The site on this target sets a binder two problems at once. Helices present a greasy surface of leucine, isoleucine and tryptophan, which rewards snug, water-excluding side chains. Acidic glutamates are scattered around and through it, and these call for positive charge or hydrogen-bonding groups. A good binder must fill the greasy parts without leaving the charged ones unanswered.

The target is a toxin protein from Cyanophyceae, and the sequence shown may be only one domain of it. The binder is a nanobody, numbered sequentially along its chain. All structures and outcomes here were computed, not measured, so experiments could tell a different story.

Target sequence: MAAQRELSPQAQEDLIEIWSYIAQFSEEAADRIIDTIYQKADLLAQSPYMGKERSELHPSLRSFVIEKYVLFYRPIEENGIEVVRVLHGARDIEQLL

Starting binder sequence: QVQLQESGGGLVQPGGSLRLSCAASGSLSSYRLMGWYRQTPGNQRELVATIRSNGTTVYADSLKGRFTISRENAENTVYLQMNSLKPEDTAIYYCKYFYFRRTMRLVSYWGQGTQVTVSS

Folding the sequences together gives this model.
């Protein structure tokens, strides 16, 4: 059975924001970063504990850097993840979580 | 499923204006992007403008200033106001509606397109 990866409502908005910001310069680049985020989320869903532990922010929270973005997620059940946020690394992450 | 209904295209002289509209109906998402693309013969569709559910707009860099995207708050209807039209703006204009499912899958829908022709 394939590992699950699901988006929180805020992560859905985060992806739209990322895509639309980049697409004003290049839709191809916007598609590529979204594809990269998908690929890394798939990897994390198969190995949910490989990201950096971020329990200082929230229990069970982990993070994984993807280019200029940080993917925040938590493991779910035996295999899979919930993507909680995808944020640009220069932002004040603590206040956005 | 999302259905898109476009209107407002037509023939206009250089320097004229047109207002395109696109109404979305069906199973709509709260976390979505709507926008306009255009396509000339022999080329791929290119982005014109997008607008998010929260009203944030994005324009293709080359088109700032002449085109304005807007929306109706009570409906999923977006508009493209096109001013100072030039012959190179002649294209089929497409409405696009897209969002990310909880499964991270991008889902998109396209309208049938509306022809804009700028010619004397």
């Amino acid at each position: 059975m394939a590992a699950q990866r699901e988006l929180s409502p805020q992560a859905q908005e985060d992806l739209i924001e990322i895509w639309s910001y980049i697409a004003q310069f290049s839709e191809e680049a916007a598609d590529r970063i979204i594809d990269t985020i998908y690929q890394k989320a798939d990897l994390l869903a198969q190995s949910p504990y490989m990201g950096k532990e971020r329990s200082e922010l929230h229990p069970s929270l982990r993070s994984f850097v993807i280019e200029k973005y940080v993917l925040f997620y938590r493991p779910i059940e035996e295999n899979g993840i919930e993507v909680v946020r995808v944020l640009h690394g220069a932002r004040d992450i603590e206040q956005l979580l | 499923q999302v259905q898109l209904q476009e209107s407002g295209g037509g023939l206009v002289q250089p320097g004229g204006s047109l207002r395109l509209s696109c109404a979305a109906s069906g199973s709509l998402s709260s976390y979505r992007l709507m926008g306009w693309y255009r396509q000339t013969p022999g080329n791929q569709r290119e982005l014109v403008a997008t607008i998010r559910s929260n009203g944030t707009t994005v324009y293709a860099d080359s088109l700032k200033g002449r085109f304005t995207i807007s929306r109706e708050n009570a409906e999923n209807t977006v508009y493209l106001q096109m001013n100072s039209l030039k012959p190179e703006d002649t294209a089929i204009y497409y409405c696009k509606y897209f969002y990310f499912r909880r499964t991270m899958r991008l889902v998109s829908y396209w309208g049938q397109g509306t022809q804009v022709t700028v010619s004397s």

At the start, the binder's third loop (CDR3) supplied much of the interface. Phe98 lay on target Trp19, Phe100 on Leu15, Ile16 and Ile34, and Met104 on Arg5, Leu7, Tyr38 and Ala41, while Arg102 paired with Glu6. From CDR1 and CDR2, Tyr31, Leu33, Arg52 and Val58 covered the neighboring helix. This design was the first reference.

## Candidate 1: Phe98Ile and Arg102Asn

Both swaps fell in CDR3. Phe98 packed against target Trp19. Arg102 made a salt bridge with Glu6, and its backbone hydrogen-bonded to the backbone of Leu7.

Predicted affinity was lower, so the reference stayed. Ile98 still met Trp19, and Asn102 kept the backbone bond but lost the salt bridge. Neutral asparagine cannot replace arginine's charge, which probably hurt, though the paired swap clouds the blame.

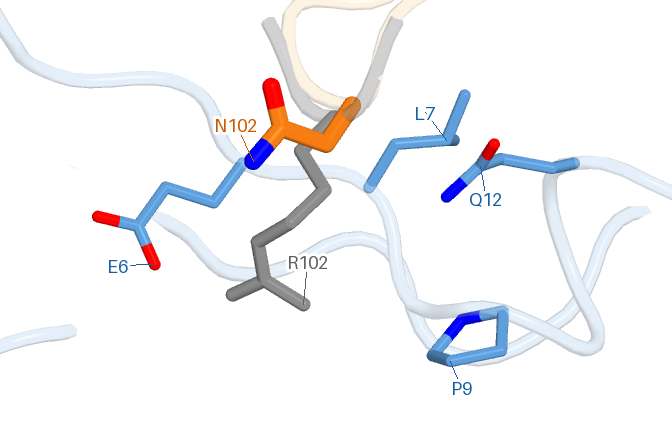
Close-up of Arg102Asn, with the old side chain gray, the new one orange, and target residues Glu6, Leu7, Pro9 and Gln12 blue. Dashes in these pictures mark polar contacts in a single prediction; the text goes by what most predictions agree on, which may be fewer bonds.

## Candidate 2: Val58Tyr and Met104Phe

Val58, in CDR2, packed on target Ser20 and Gln24. Met104, in CDR3, lay against Arg5, Leu7, Tyr38 and Ala41.

This pair was predicted to bind better and became the new reference. Tyr58 hydrogen-bonded to Glu17 and packed on Glu17, Ser20, Tyr21 and Gln24. Phe104 let go of Arg5 but reached Leu15 and Ile37 while keeping its other neighbors. Larger aromatic surfaces, one with a polar hydroxyl, likely suited this mixed site; the two contributions cannot be separated.

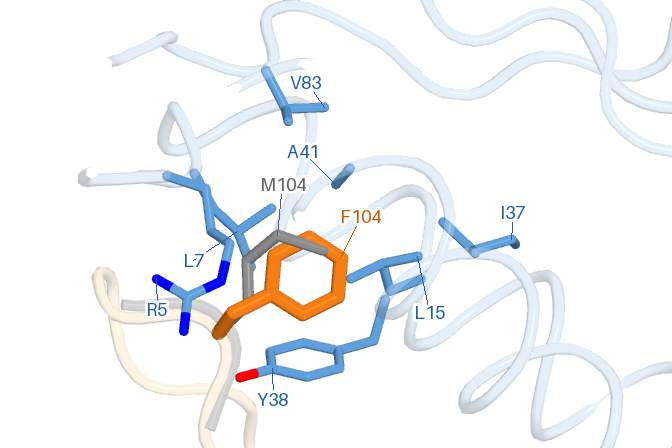
Close-up of Met104Phe, with target residues including Leu7, Leu15, Ile37, Tyr38 and Ala41.

## Candidate 3: Leu33Phe and Arg102Ile

In the reference, Leu33 of CDR1 sat on target Ile16, Trp19 and Ser20. Arg102 held its salt bridge to Glu6 and its backbone bond to Leu7.

The result was a much poorer predicted binder, and the reference was kept. The model could not place this complex reliably, so there were no new contacts to interpret. Isoleucine has no charge to offer Glu6, a plausible part of the problem, but the bulkier Phe33 may have contributed too.

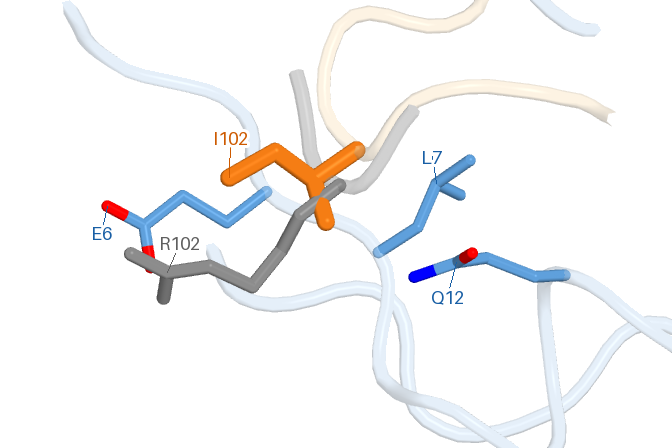
Close-up of Arg102Ile, with target residues Glu6, Leu7 and Gln12.

## Candidate 4: Phe100Tyr and Phe104Tyr

Two CDR3 aromatics each gained a hydroxyl. Phe100 had packed on target Leu15, Ile16 and Ile34; Phe104 on Leu7, Leu15, Ile37, Tyr38 and Ala41.

The swaps were predicted to diminish binding severely, leaving the reference unchanged. Again the predicted arrangement was too uncertain to read contacts from. One likely reason is that added polarity sits poorly among so many greasy neighbors, but the pair does not show which tyrosine mattered more.

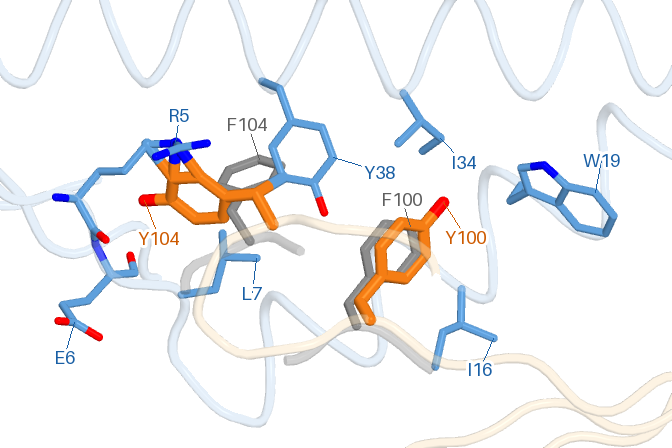
Close-up of Phe104Tyr and Phe100Tyr, with target residues including Leu7, Ile16, Trp19, Ile34 and Tyr38.

## Candidate 5: Tyr31Glu and Arg52Lys

Tyr31, in CDR1, packed on target Pro9, Gln12 and Glu13. Arg52, in CDR2, made salt bridges with Glu13 and Glu17 and also lay against Ile16.

Together they were predicted to boost binding, and this candidate became the reference. Lys52 kept both salt bridges and the contact with Ile16, as its positive charge would allow. Glu31 made only light contact with Pro9, Gln12, Glu13 and Ile16. Nothing in these contacts explains the gain, especially with an acidic side chain near Glu13.

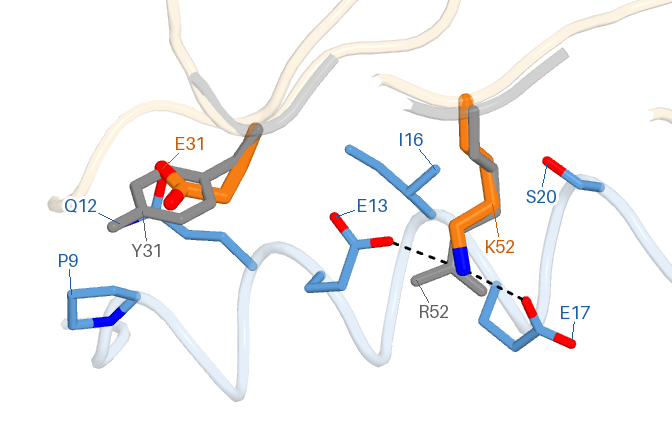
Close-up of Arg52Lys and Tyr31Glu, with target residues including Pro9, Gln12, Glu13, Ile16 and Glu17.

## Candidate 6: Phe100Val and Arg101Phe

Phe100 now packed on target Leu7, Leu15, Ile16 and Ile34. Its neighbor Arg101 made only light contact with Leu7 and Gln12.

Predicted affinity was far lower, and the reference held its place. No reliable placement emerged, so the new contacts are unknown. Valine is smaller than phenylalanine and may have left the greasy patch underfilled; a bulky Phe101 may also have disturbed the loop.

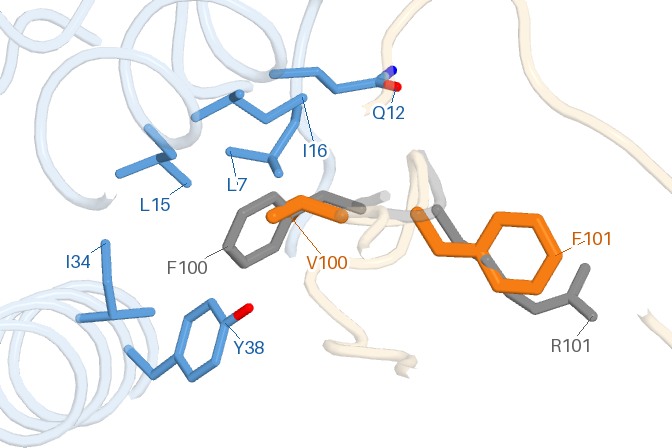
Close-up of Phe100Val and Arg101Phe, with target residues including Leu7, Gln12, Leu15, Ile16 and Ile34.

## Candidate 7: Arg102Asp

This single swap reversed the charge at Arg102, which packed on target Glu6, formed a salt bridge with it, and shared a backbone bond with Leu7.

It was predicted to bind much worse and was not carried forward. Asp102 had no lasting contact with the target. Like charges repel, so an acidic side chain opposite Glu6 is a likely cause, and here no second swap shares the blame.

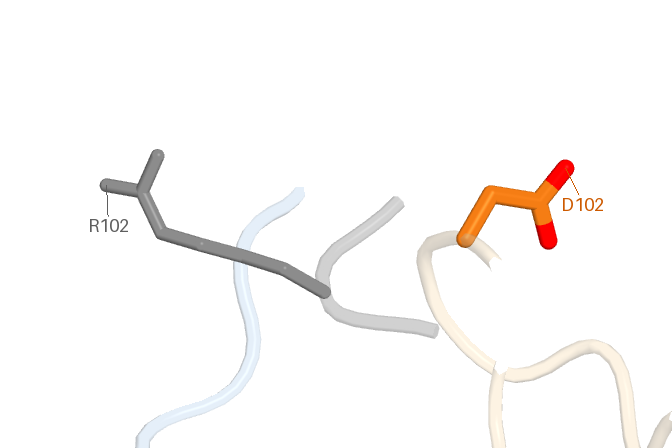
Close-up of Arg102Asp, with the old binder laid onto the new pose and no target residue close enough to be drawn.

## Candidate 8: Arg101Lys and Phe104Ile

Arg101 lightly touched target Leu7 and Gln12. Phe104 was well buried against Arg5, Leu7, Leu15, Ile37, Tyr38 and Ala41.

The outcome was a poorer predicted binder, and the reference stood. Lys101 kept the same light contacts, whereas Ile104 retained only slight ones with Arg5 and Tyr38. The smaller side chain probably covered too little of the greasy surface.

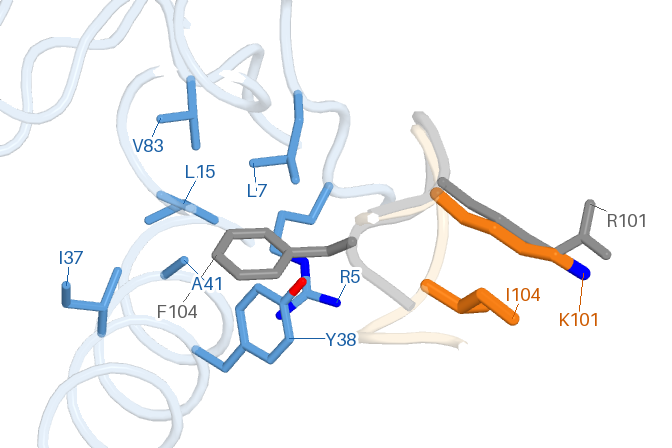
Close-up of Phe104Ile and Arg101Lys, with target residues including Arg5, Leu7, Leu15, Ile37 and Tyr38.

## Candidate 9: Arg101Thr

Position 101 was tested alone, still starting from an arginine in light contact with target Leu7 and Gln12.

Threonine was predicted to bind better, and the reference moved to this design. Thr101 made the same light contacts, while nearby Arg102 lost some packing on Glu6 but kept its salt bridge. The swap itself earns the credit, but the contacts do not reveal why.

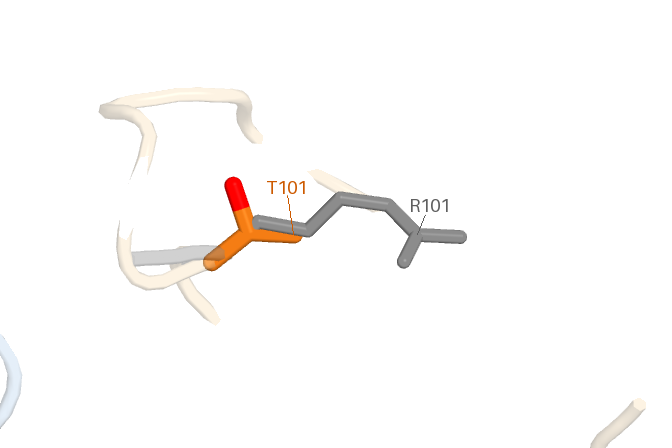
Close-up of Arg101Thr, with no target residue close enough to be drawn.

## Candidate 10: Thr103Gly

Thr103, also in CDR3, did little more than graze target Arg5.

Predicted affinity was essentially unchanged, and the reference was retained. Gly103 grazed Arg5 just as lightly, and Glu31 of the binder now packed on Gln12. Removing a small side chain that made so little contact would be expected to cost little.

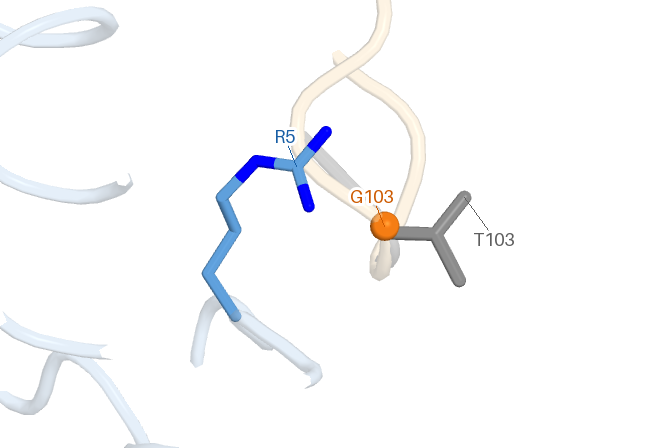
Close-up of Thr103Gly, with target residue Arg5.

## Candidate 11: Lys52Ser and Phe100Leu

Lys52 formed salt bridges with target Glu13 and Glu17 and packed on Ile16. Phe100 covered Leu15, Ile16 and Ile34.

The pair was predicted to diminish binding, so the reference remained. Ser52 managed a hydrogen bond to Glu17 but no salt bridge. Leu100 packed only on Leu15, with a backbone bond to Gln12. Binder Thr56 and Leu106 picked up contacts, but Tyr58 lost its hydrogen bond to Glu17. Lost charge and lost greasy surface are both plausible causes.

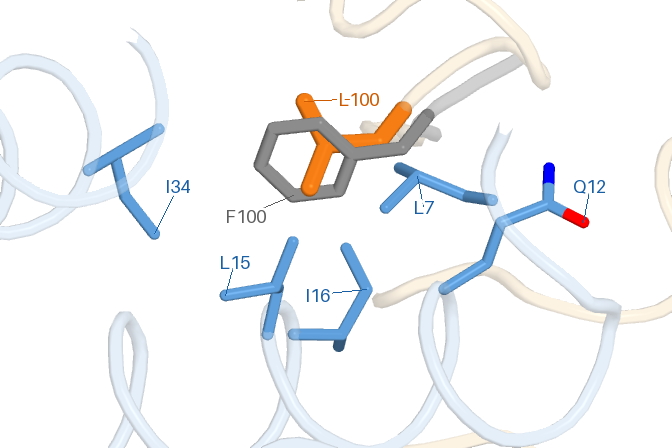
Close-up of Phe100Leu, with target residues Leu7, Gln12, Leu15, Ile16 and Ile34.

## Candidate 12: Phe100Ile and Phe104Tyr

Phe100 packed on target Leu15, Ile16 and Ile34; Phe104 on Leu7, Leu15, Ile37, Tyr38 and Ala41.

This was a far poorer predicted binder, and the reference did not change. Yet Ile100 touched the same residues as before, and Tyr104 exchanged only Ile37 for Arg5. Binder Lys96 even gained a salt bridge with Glu27, while Leu47 lost Ala23. The contacts alone do not account for so large a drop; tyrosine's extra polarity in a greasy setting is one possibility.

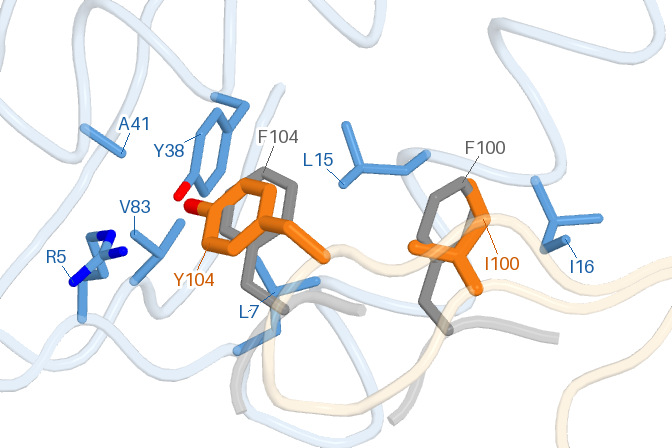
Close-up of Phe104Tyr and Phe100Ile, with target residues including Leu7, Leu15, Ile16, Tyr38 and Ala41.

## Candidate 13: Glu31Thr and Phe98Tyr

Glu31 lightly touched target Pro9, Gln12, Glu13 and Ile16. Phe98 rested on Trp19.

Binding was predicted to be much worse, and the reference was kept. Thr31 packed on Pro9 and Glu13 and hydrogen-bonded to Gln12, while Tyr98 stayed on Trp19. The losses lay in the framework: Tyr37 no longer packed on Glu27, Leu47 left Ala23, and Asp61 lost its backbone bond to Gln24. Why these swaps would loosen that edge is unclear.

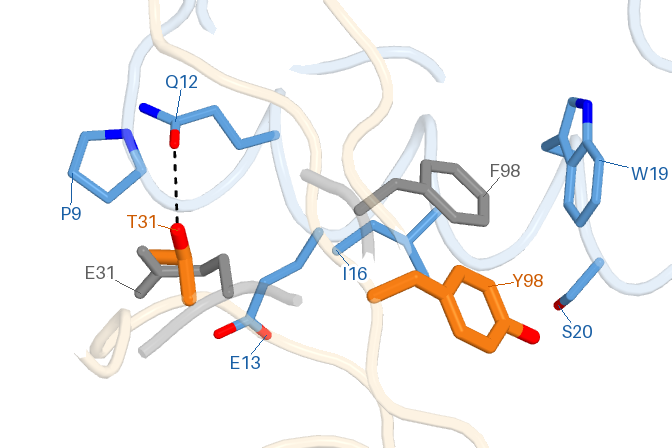
Close-up of Glu31Thr and Phe98Tyr, with target residues including Pro9, Gln12, Glu13 and Trp19.

## Candidate 14: Arg32Asn and Tyr58Phe

Arg32, in CDR1, only brushed target Ile16. Tyr58 hydrogen-bonded to Glu17 and packed on Ser20, Tyr21 and Gln24.

Predicted affinity was much lower, and the reference carried on. Asn32 still brushed Ile16, and Phe58 kept its packing but not the bond to Glu17. Leu47 and Asp61 also lost contacts. Phenylalanine lacks the hydroxyl needed for that bond, a likely part of the cost.

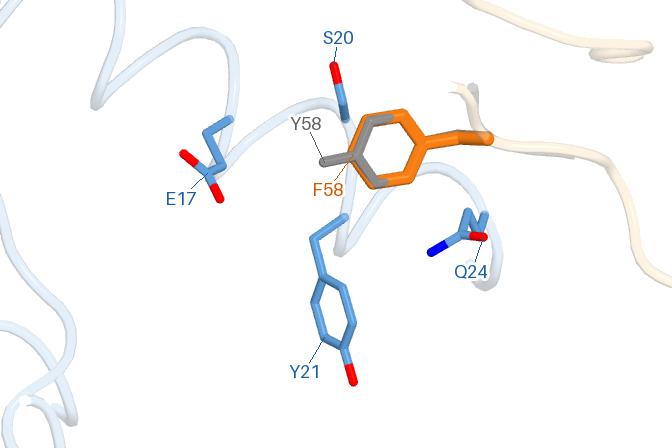
Close-up of Tyr58Phe, with target residues Glu17, Ser20, Tyr21 and Gln24.

## Candidate 15: Tyr59Gln and Phe100Pro

Tyr59, in CDR2, lightly touched target Gln24. Phe100 filled its usual place on Leu15, Ile16 and Ile34.

The candidate was predicted to bind far worse and was set aside. Gln59 had no lasting contact. Pro100 packed on Gln12, Leu15 and Ile16, with a backbone bond to Gln12, but no longer reached Ile34. Proline is smaller and not aromatic, so it probably covered the greasy patch less well.

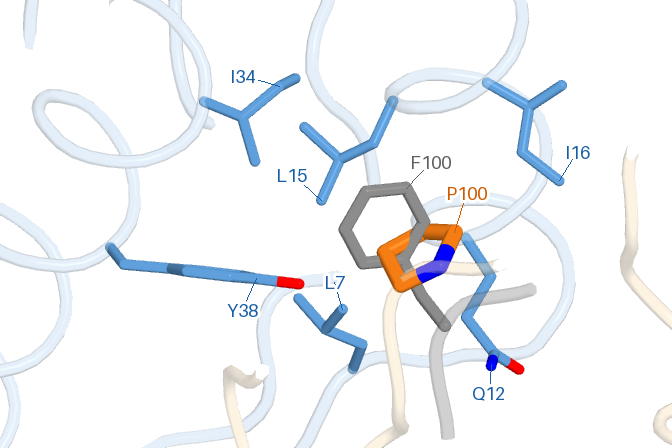
Close-up of Phe100Pro, with target residues including Gln12, Leu15, Ile16 and Ile34.

## Candidate 16: Phe98Met and Arg105Glu

Phe98 packed on target Trp19. Arg105, near the end of CDR3, had no lasting contact with the target.

Together the swaps were predicted to boost binding, and the reference was updated. Met98 still covered Trp19, as a large greasy side chain can, and Glu105 stayed clear of the target. Lys52 and Tyr58 gained packing on Glu17, and Lys96 formed a salt bridge with Glu27. Neither swap can be credited alone.

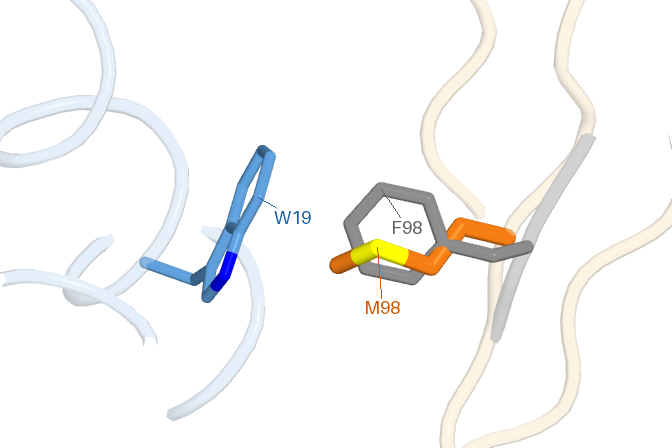
Close-up of Phe98Met, with target residue Trp19.

## Candidate 17: Leu33Ile and Tyr58Phe

Leu33 packed on target Ile16, Trp19 and Ser20. Tyr58 hydrogen-bonded to Glu17 and packed on Glu17, Ser20, Tyr21 and Gln24.

Here too the predicted loss was large, and the reference survived. Ile33 kept only Ile16, and Phe58 only Gln24. The missing hydroxyl again cost the bond to Glu17, a likely contributor, although the weaker contacts at position 33 may matter as well.

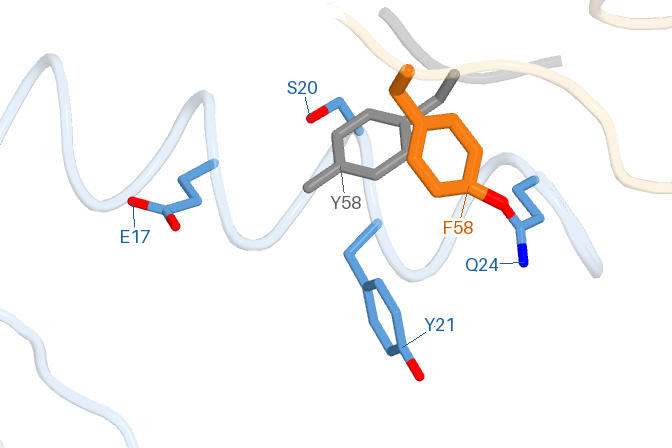
Close-up of Tyr58Phe, with target residues Glu17, Ser20, Tyr21 and Gln24.

## Candidate 18: Arg32Lys and Asn54Ser

Arg32 lightly touched target Glu13 and Ile16, and Asn54, in CDR2, lightly touched Glu13.

Predicted binding was about level, so the reference was not replaced. Lys32 kept its touch on Ile16 alone, and Ser54 still brushed Glu13. Both swaps preserved the general character of their side chains, positive at 32 and polar at 54, which may be why little changed.

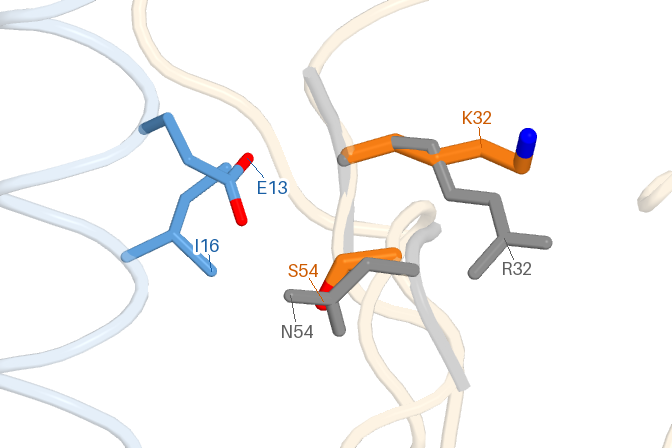
Close-up of Arg32Lys and Asn54Ser, with target residues Glu13 and Ile16.

## The final design

The best design overall was candidate 16, carrying every swap adopted along the way. It is a far better predicted binder than the starting design.

Final binder sequence: QVQLQESGGGLVQPGGSLRLSCAASGSLSSERLMGWYRQTPGNQRELVATIKSNGTTYYADSLKGRFTISRENAENTVYLQMNSLKPEDTAIYYCKYMYFTRTFELVSYWGQGTQVTVSS

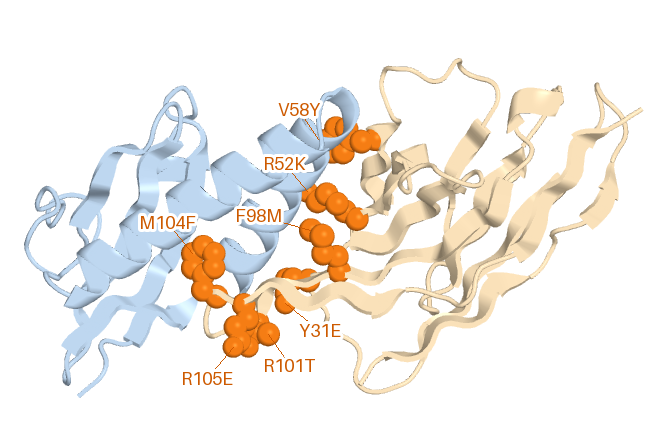
The whole final complex, with the target pale blue, the binder pale orange, and side chains that differ from the start shown as orange spheres.

## What this target wants from a binder

The predictions favor large aromatic side chains at binder positions 100 and 104, facing target Leu15, Ile16 and Ile34, and Leu7, Leu15, Ile37, Tyr38 and Ala41. Phenylalanine did best at both. Every replacement for either lowered predicted affinity, whether smaller or more polar, though always alongside another swap.

Position 102 wants arginine to answer Glu6. Aspartate, tested alone, was strongly unfavorable, and neutral replacements fared poorly in pairs. Position 52 wants positive charge for Glu13 and Glu17: arginine and lysine both served, while serine appeared in a weaker pair.

Position 58 favors tyrosine, which combines broad packing with a hydrogen bond to Glu17; phenylalanine appeared twice in much weaker pairs. Leucine at 33 and a greasy side chain at 98, methionine or phenylalanine, suit Ile16 and Trp19, but the evidence comes only from paired swaps.

Some preferences remain unexplained, such as threonine at 101 and glutamate at 31. Position 103 seems tolerant. Above all, avoid negative charge opposite Glu6, and be wary of shrinking the aromatics or adding polarity to them where they meet the greasy surface. Keeping familiar contacts is no guarantee: some candidates did so and were still predicted to bind far worse.